# Reshaping a minibinder against creatininase

The target was creatininase from Bacillales, possibly a single domain of it: MRVTYSIFEDTMSDMSWTEIQASIDKGAIVLLPSGVIEQQGPHIATGSDIYVSHLICRKIRNELRNNNRECLIAPPFYWGINHVTGGFPGSFTSRKETVIHVLFDIFASLKQWGVKQVFLVDIHGDSVNGEALYEAITAARTELGLDARSLISHWIAEDLGIDQENDNFLIFDVDLVLEDLYAPEYLDVHAGESCTAMMNKFFPELVNVELVRELESTNLSHEDFKKWLTGGEVAKSITPYGYFGAPADYGKVDLTEINFVDSFSKFASIRLMDYLK

The starting minibinder was: NEMLKAIARKVIRFLERSLASGKYSEEDREILREMLSEAKSMLRDLESKHPTKSLLESIREVSELLRRIRKRFIK

Predicted starting complex, target first:
Amino acid sequence: MRVTYSIFEDTMSDMSWTEIQASIDKGAIVLLPSGVIEQQGPHIATGSDIYVSHLICRKIRNELRNNNRECLIAPPFYWGINHVTGGFPGSFTSRKETVIHVLFDIFASLKQWGVKQVFLVDIHGDSVNGEALYEAITAARTELGLDARSLISHWIAEDLGIDQENDNFLIFDVDLVLEDLYAPEYLDVHAGESCTAMMNKFFPELVNVELVRELESTNLSHEDFKKWLTGGEVAKSITPYGYFGAPADYGKVDLTEINFVDSFSKFASIRLMDYLK
Amino acid sequence: NEMLKAIARKVIRFLERSLASGKYSEEDREILREMLSEAKSMLRDLESKHPTKSLLESIREVSELLRRIRKRFIK
Repeated sequence: MRVTYSIFEDTMSDMSWTEIQASIDKGAIVLLPSGVIEQQGPHIATGSDIYVSHLICRKIRNELRNNNRECLIAPPFYWGINHVTGGFPGSFTSRKETVIHVLFDIFASLKQWGVKQVFLVDIHGDSVNGEALYEAITAARTELGLDARSLISHWIAEDLGIDQENDNFLIFDVDLVLEDLYAPEYLDVHAGESCTAMMNKFFPELVNVELVRELESTNLSHEDFKKWLTGGEVAKSITPYGYFGAPADYGKVDLTEINFVDSFSKFASIRLMDYLK
Repeated sequence: NEMLKAIARKVIRFLERSLASGKYSEEDREILREMLSEAKSMLRDLESKHPTKSLLESIREVSELLRRIRKRFIK
């Protein structure tokens, strides 16, 4: 009984077609969990990104349900792009055009069934992946007339250089309280203390905490991070065990009262409900 | 909103730890003290029976404080 988690829980995959149709007829919006299968060091399962995006969508749906809003969750799309970590087994990637076309076909199917509004949730920080998502959303809006938008935080929008006025996004103000506010001594970039703490909290069966205690801090700098973003063999040489941070320090991450998952979910929900008025 | 209160408390904890750390210049410590005063004021307003700010105003204030902290103190 090692793994009990399902990325299909509370999604259309658990519904009959007649149940899906009934929800669409009531004006359901659709949440689309999106992400990647990506190596997360020796201590975290490779599916963490999509498990988190799925969980966020479930929490958003619960908030909408509590406010009498009909909401469906599409089966997750987990074949996104891994530019940086592609040198490791378990970091699947796809060509940019493949991602754009698959997402567009998903949007077209939803439109065909009568869905009017789709909101994508993807927490993967790869810039090439972000470009693919952007292009697919643009095509859905312009070619299908579907109200397709990505739900992102202000900080993600700023990090990606996205115009705050861009119609492809619903941008909400608060999500970044969480991982950086414990004041780490060195950079925590990938599969480090924050990611380990979050995954141990929500998906403890997917984290090898005994191994984590033996993992040394990478003690890497901003200069190392810039080189690491090159990806491939360069990234692998900088982080040979696949993590960039201090996983063993996950207990120092302040998850008291609030965490990234709950903050993202709540403030995305508020922004979304305001939009849907 | 309970979530905004939780975030304000977390910000306060971070600022208090930062001031106690000894790793900042006196100029930075003064900014941290101002931010701490700001965060405590936000929490007091959120806890008030007669809050002076709407939910959306409070979200923007918290978000702006987080942005300032990130820009100056988070590597």

Nothing was measured at the bench; all structures and effects on binding are a model's predictions.

## Round 1: R9->V and L66->P

With R9->V in helix 1 and L66->P in helix 3, the binder ranked worse than the starting design. Its R9 had formed a salt bridge with target E257, and its L66 had rested against target V177. The variant could not be placed reliably, leaving its contacts unknown. Proline may have disrupted the helix, though the lost charge could also have mattered. Both swaps were dropped.

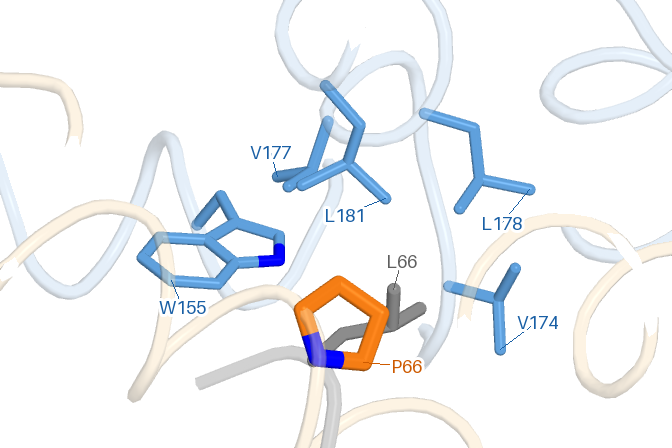
L66->P near target V174, V177 and L178, with the old side chain gray, the new one orange and target residues blue. Only one of the repeated predictions is pictured each time, with dashes for its possible hydrogen bonds; the discussion ignores those that don't recur across predictions.

## Round 2: K10->A and V11->I

Two helix 1 swaps, K10->A and V11->I, left the ranking about level with the start and were not kept. Binder K10 had hydrogen-bonded to the target backbone at L178 and D254, whereas alanine only grazed target L181 and I258. The isoleucine found no stable partner. Two neighbouring salt bridges also disappeared, perhaps offset by new packing between binder L55 and target I270.

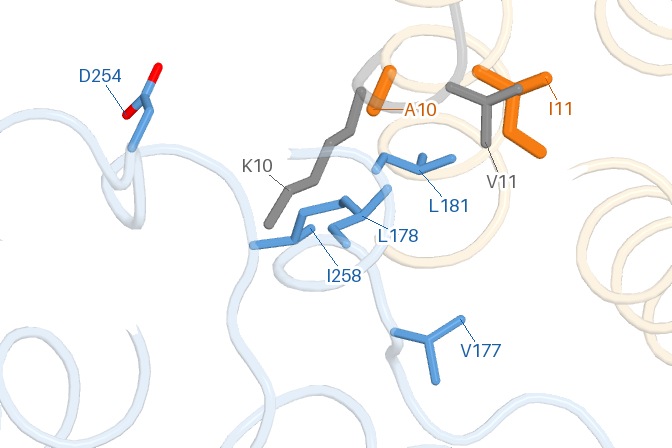
K10->A and V11->I with target L178, L181, D254 and I258.

## Round 3: A6->S and R60->A

The pair A6->S in helix 1 and R60->A in helix 3 underperformed the start in silico and was discarded. Binder A6 had fitted against target E257 and I258, but the more polar serine only brushed E257. Position 60 lost its faint contact with target D173. Binder R9, K10 and R17 lost interactions too, suggesting a looser fit along helix 1, although neither swap was isolated.

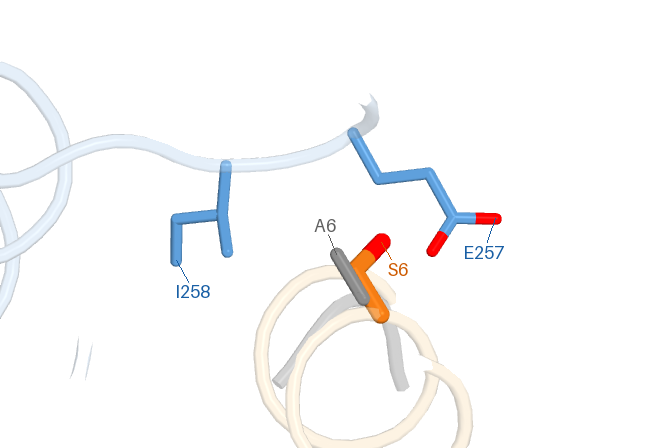
A6->S beside target E257 and I258.

## Round 4: R60->N and I74->H

Combining R60->N with I74->H, in the binder's C-terminal loop, made no real difference to the ranking. Asparagine skimmed target D173 as arginine had, and histidine took over isoleucine's place against target D180. The similar contacts fitted the similar result, and the starting design stayed.

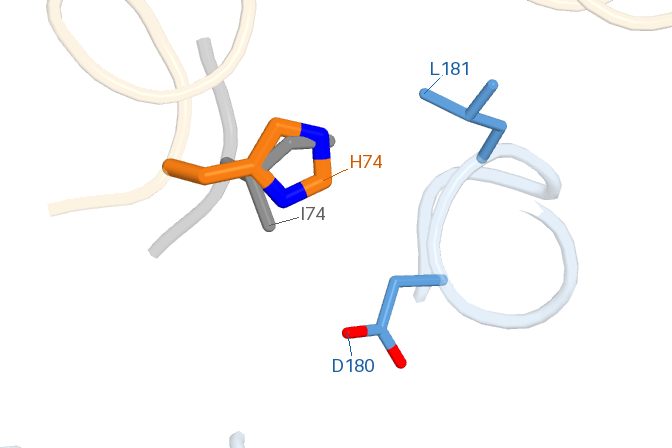
I74->H beside target D180 and L181.

## Round 5: I7->V

The single swap I7->V in helix 1 ranked better and became the best design so far. Isoleucine had contacted target I258 and F267; valine, one carbon smaller, kept F267 and met V174 instead of I258. The shorter side chain probably let the helix settle more comfortably on this hydrophobic patch.

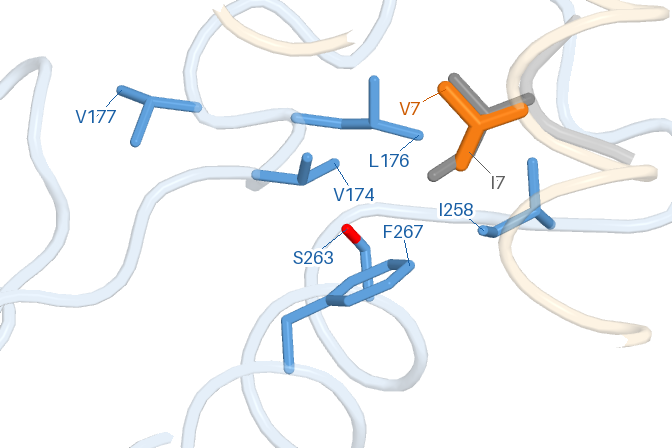
I7->V among target V174, L176, I258 and F267.

## Round 6: M3->A and R67->M

Adding M3->A in helix 1 and R67->M in helix 3 gave a binder that outperformed the round 5 design in silico, and both swaps were carried forward. Alanine retained target K266 and F267 but gave up I258, which binder V7 now reached. Binder R67 had made a hydrogen bond to target H154 and a salt bridge to target E158; methionine simply lay against both. Less bulk at position 3 or nonpolar packing at 67 could explain the gain, but their effects could not be separated.

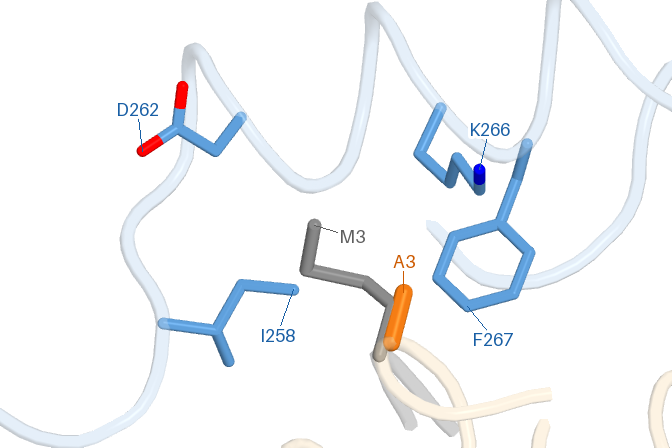
M3->A with target I258, D262, K266 and F267.

## Round 7: R13->E and R70->S

After R13->E in helix 1 and R70->S in helix 3, the binder ranked lower than the best design so far, so neither stayed. Binder R13 had formed a salt bridge with target D254 and a hydrogen bond with T256. Glutamate instead put a negative charge beside D254, a likely source of repulsion. Serine at 70 still met target W155 but lost the arginine's salt bridge to D180.

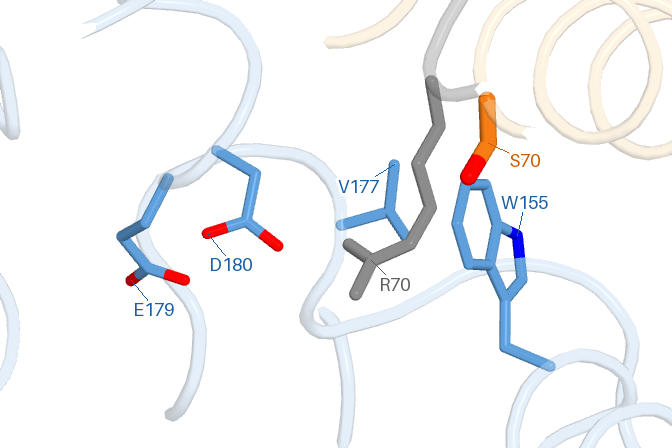
R70->S near target W155, V177, E179 and D180.

## Round 8: V7->I and K10->A

Together, V7->I and K10->A ranked worse than the round 6 design and were rejected. Isoleucine kept valine's partners and added target L176, showing that an extra contact does not guarantee a better design. Alanine touched target E257 but lost lysine's salt bridge to D254 and its hydrogen bonds to the target backbone at D254, T256 and I258. Rounds 2 and 5 made isoleucine the likelier cause, though both swaps may have contributed.

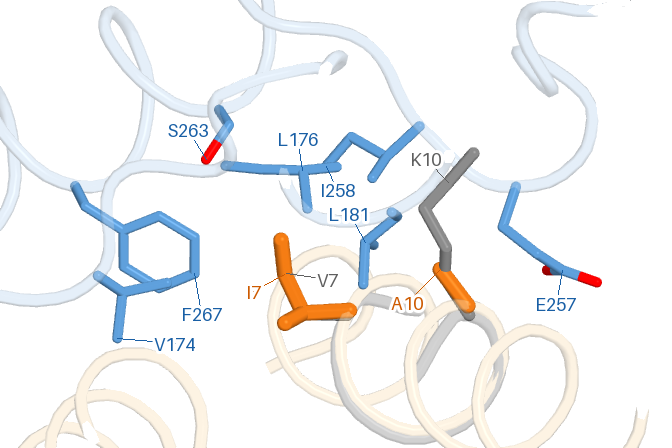
V7->I and K10->A with target V174, L176, E257, I258 and F267.

## Round 9: A3->L and R60->I

The variant carrying A3->L and R60->I ranked far lower than the best design so far and was set aside. Leucine reached target I258 and kept K266 but lost F267, while isoleucine gave up arginine's marginal contact with target D173. These modest changes did not account for so large a drop. Crowding at position 3 and an unpartnered hydrophobic group at 60 were both possible causes.

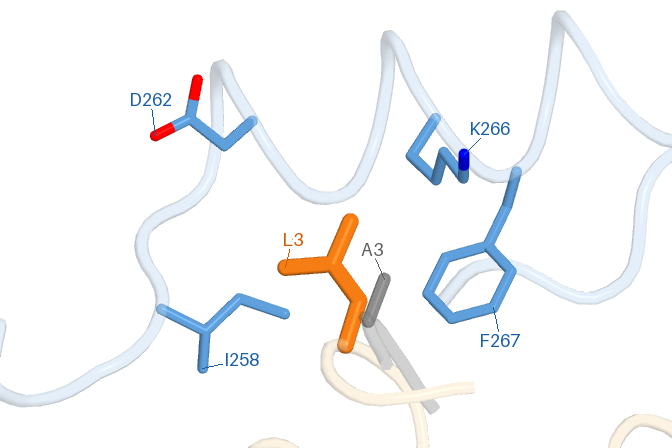
A3->L with target I258, D262, K266 and F267.

## Round 10: A6->L and K71->R

The ranking held roughly steady with A6->L in helix 1 and K71->R in helix 3, and neither was adopted. Leucine met the same target residues as alanine, E257 and I258, so the site apparently had room to spare. Arginine preserved lysine's salt bridge to target E158. A new hydrogen bond from binder K75 to the backbone of target D188 brought no evident benefit.

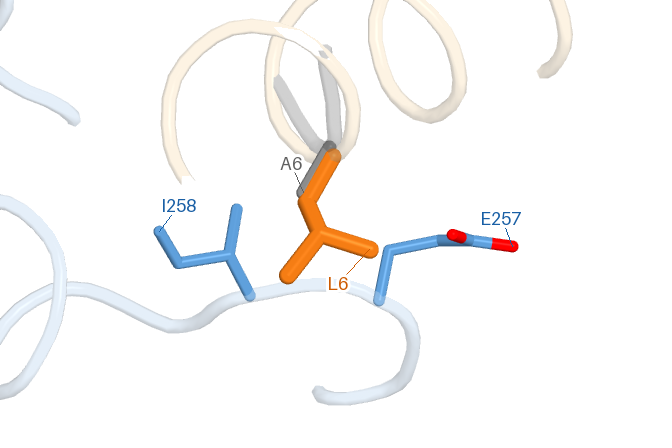
A6->L beside target E257 and I258.

## Round 11: K10->V

On its own, K10->V ranked on a par with the best design so far, which stayed in place. Valine lay against target L181 and E257, giving up lysine's backbone hydrogen bonds and its salt bridge to target D254. Polar groups must shed water to pair at an interface, which may explain why such well-connected chemistry proved replaceable.

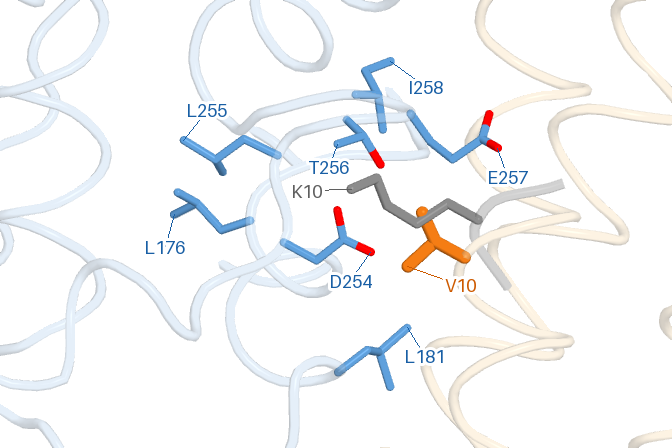
K10->V near target L181, D254, T256, E257 and I258.

## Round 12: R17->H and I59->D

With R17->H in helix 1 and I59->D in helix 3, the binder underperformed the round 6 design in silico by a wide margin, and both were dropped. Binder I59 had nestled against target D173, F267 and I270. Aspartate removed that largely hydrophobic packing and brought a negative charge close to D173. Histidine at 17 lost arginine's salt bridge to target D254 and only grazed Y182. Either loss could have been costly.

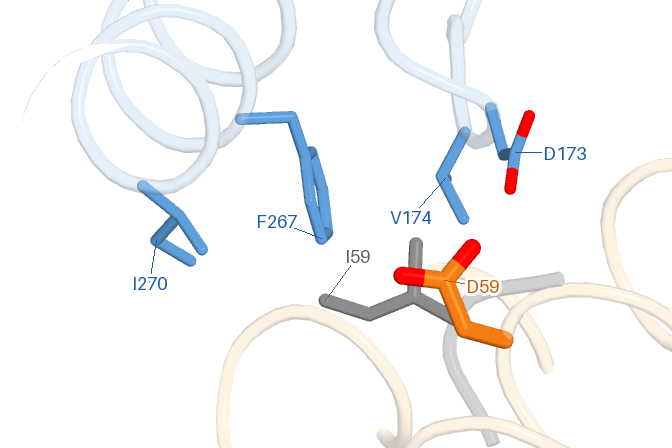
I59->D among target D173, V174, F267 and I270.

## Round 13: R60->V and I74->L

Pairing R60->V with I74->L ranked far worse than the best design so far, and the pair was discarded. Position 60 remained in only faint contact with target D173. At 74, isoleucine had skimmed target E179, D180 and Y182, while leucine sat more fully against D180 and L181. The contacts did not explain the fall. As in round 9, position 60 had received a hydrophobic, beta-branched residue, a type that generally supports a helix less well than arginine.

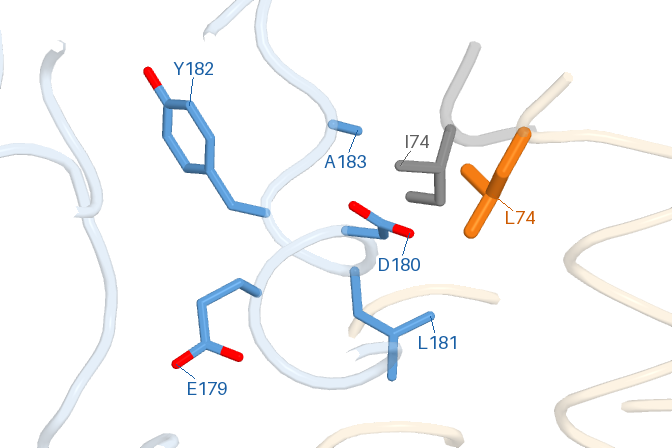
I74->L near target E179, D180, L181 and Y182.

## Round 14: K71->R and I74->L

The combination of K71->R and I74->L ranked higher and replaced the round 6 binder as the best design so far. Arginine maintained the salt bridge to target E158, and leucine exchanged isoleucine's glancing contacts for packing against target L181. That hydrophobic contact was a plausible source of the gain, although neither swap was tested alone. The result also pointed toward R60->V as the liability in round 13.

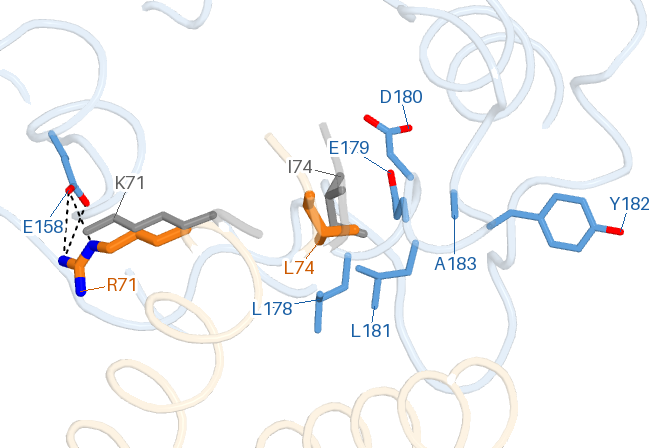
K71->R and I74->L with target E158, D180, L181 and Y182.

## Round 15: L66->Y

Swapping L66->Y in helix 3 made the design rank worse than that of round 14, so leucine stayed. It had fitted against target V174 and L178. Tyrosine instead met target L176 and L181 and hydrogen-bonded to the backbone of V177. The new bond apparently did not make up for displacing a compact aliphatic contact with a bulky ring.

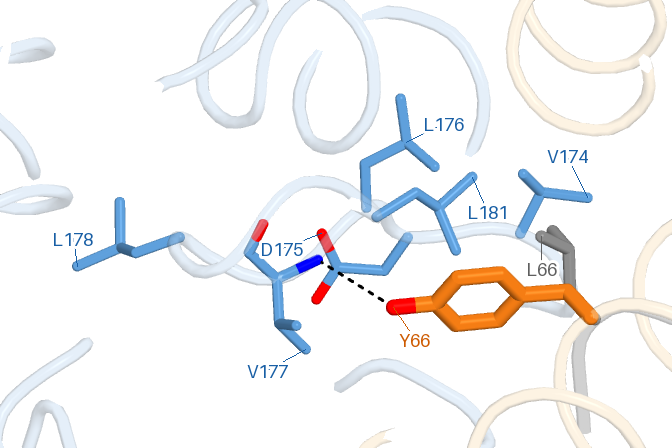
L66->Y among target V174, L176, V177, L178 and L181.

## The final design

The best design overall came from round 14, carried M3->A, I7->V, R67->M, K71->R and I74->L, and ranked far better than the start, with a confidently predicted interface.

Its sequence was: NEALKAVARKVIRFLERSLASGKYSEEDREILREMLSEAKSMLRDLESKHPTKSLLESIREVSELLMRIRRRFLK

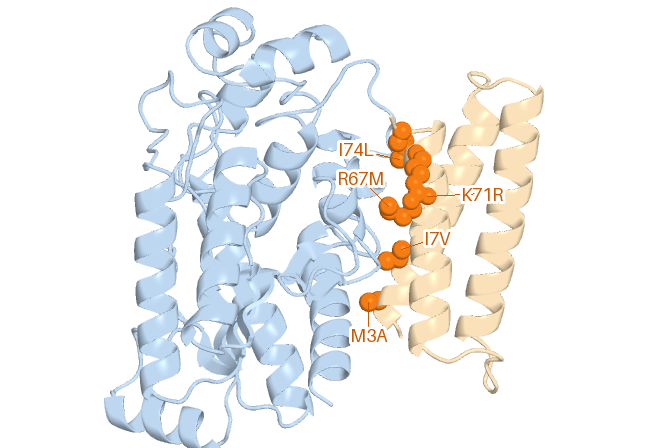
The whole final complex, with the target pale blue, the binder pale orange and side chains that differ from the start as orange spheres.

## What this target wants from a binder

The predictions favored a hydrophobic centre built from modest side chains on helices 1 and 3. Binder A3, L4, V7 and I59 gathered around target F267, with valine preferred to isoleucine at 7. Binder L66, preferred to tyrosine, covered target V174 and L178, while binder V11 met target L178 and binder F14 and L74 met target L181. Binder M67 lay across target H154, W155 and E158, with binder R70 also against W155. Positions 4 and 14 were never varied, so their roles rested on modelled contacts alone.

Around that centre, the predictions favored positive charges facing the target's acids: binder R9, R13 and R17 toward target D254 and E257, and binder R71 toward target E158. Position 10 was more forgiving, accepting valine in place of lysine, and position 6 appeared to tolerate leucine.

Lower-ranking designs carried acidic residues near target D173 or D254, proline within helix 3, leucine at 3, serine at 6 or 70, or a nonpolar residue at 60, especially valine or isoleucine. Those warnings came from paired swaps and were therefore less certain than the size preferences at 7 and 66, each of which was tested alone.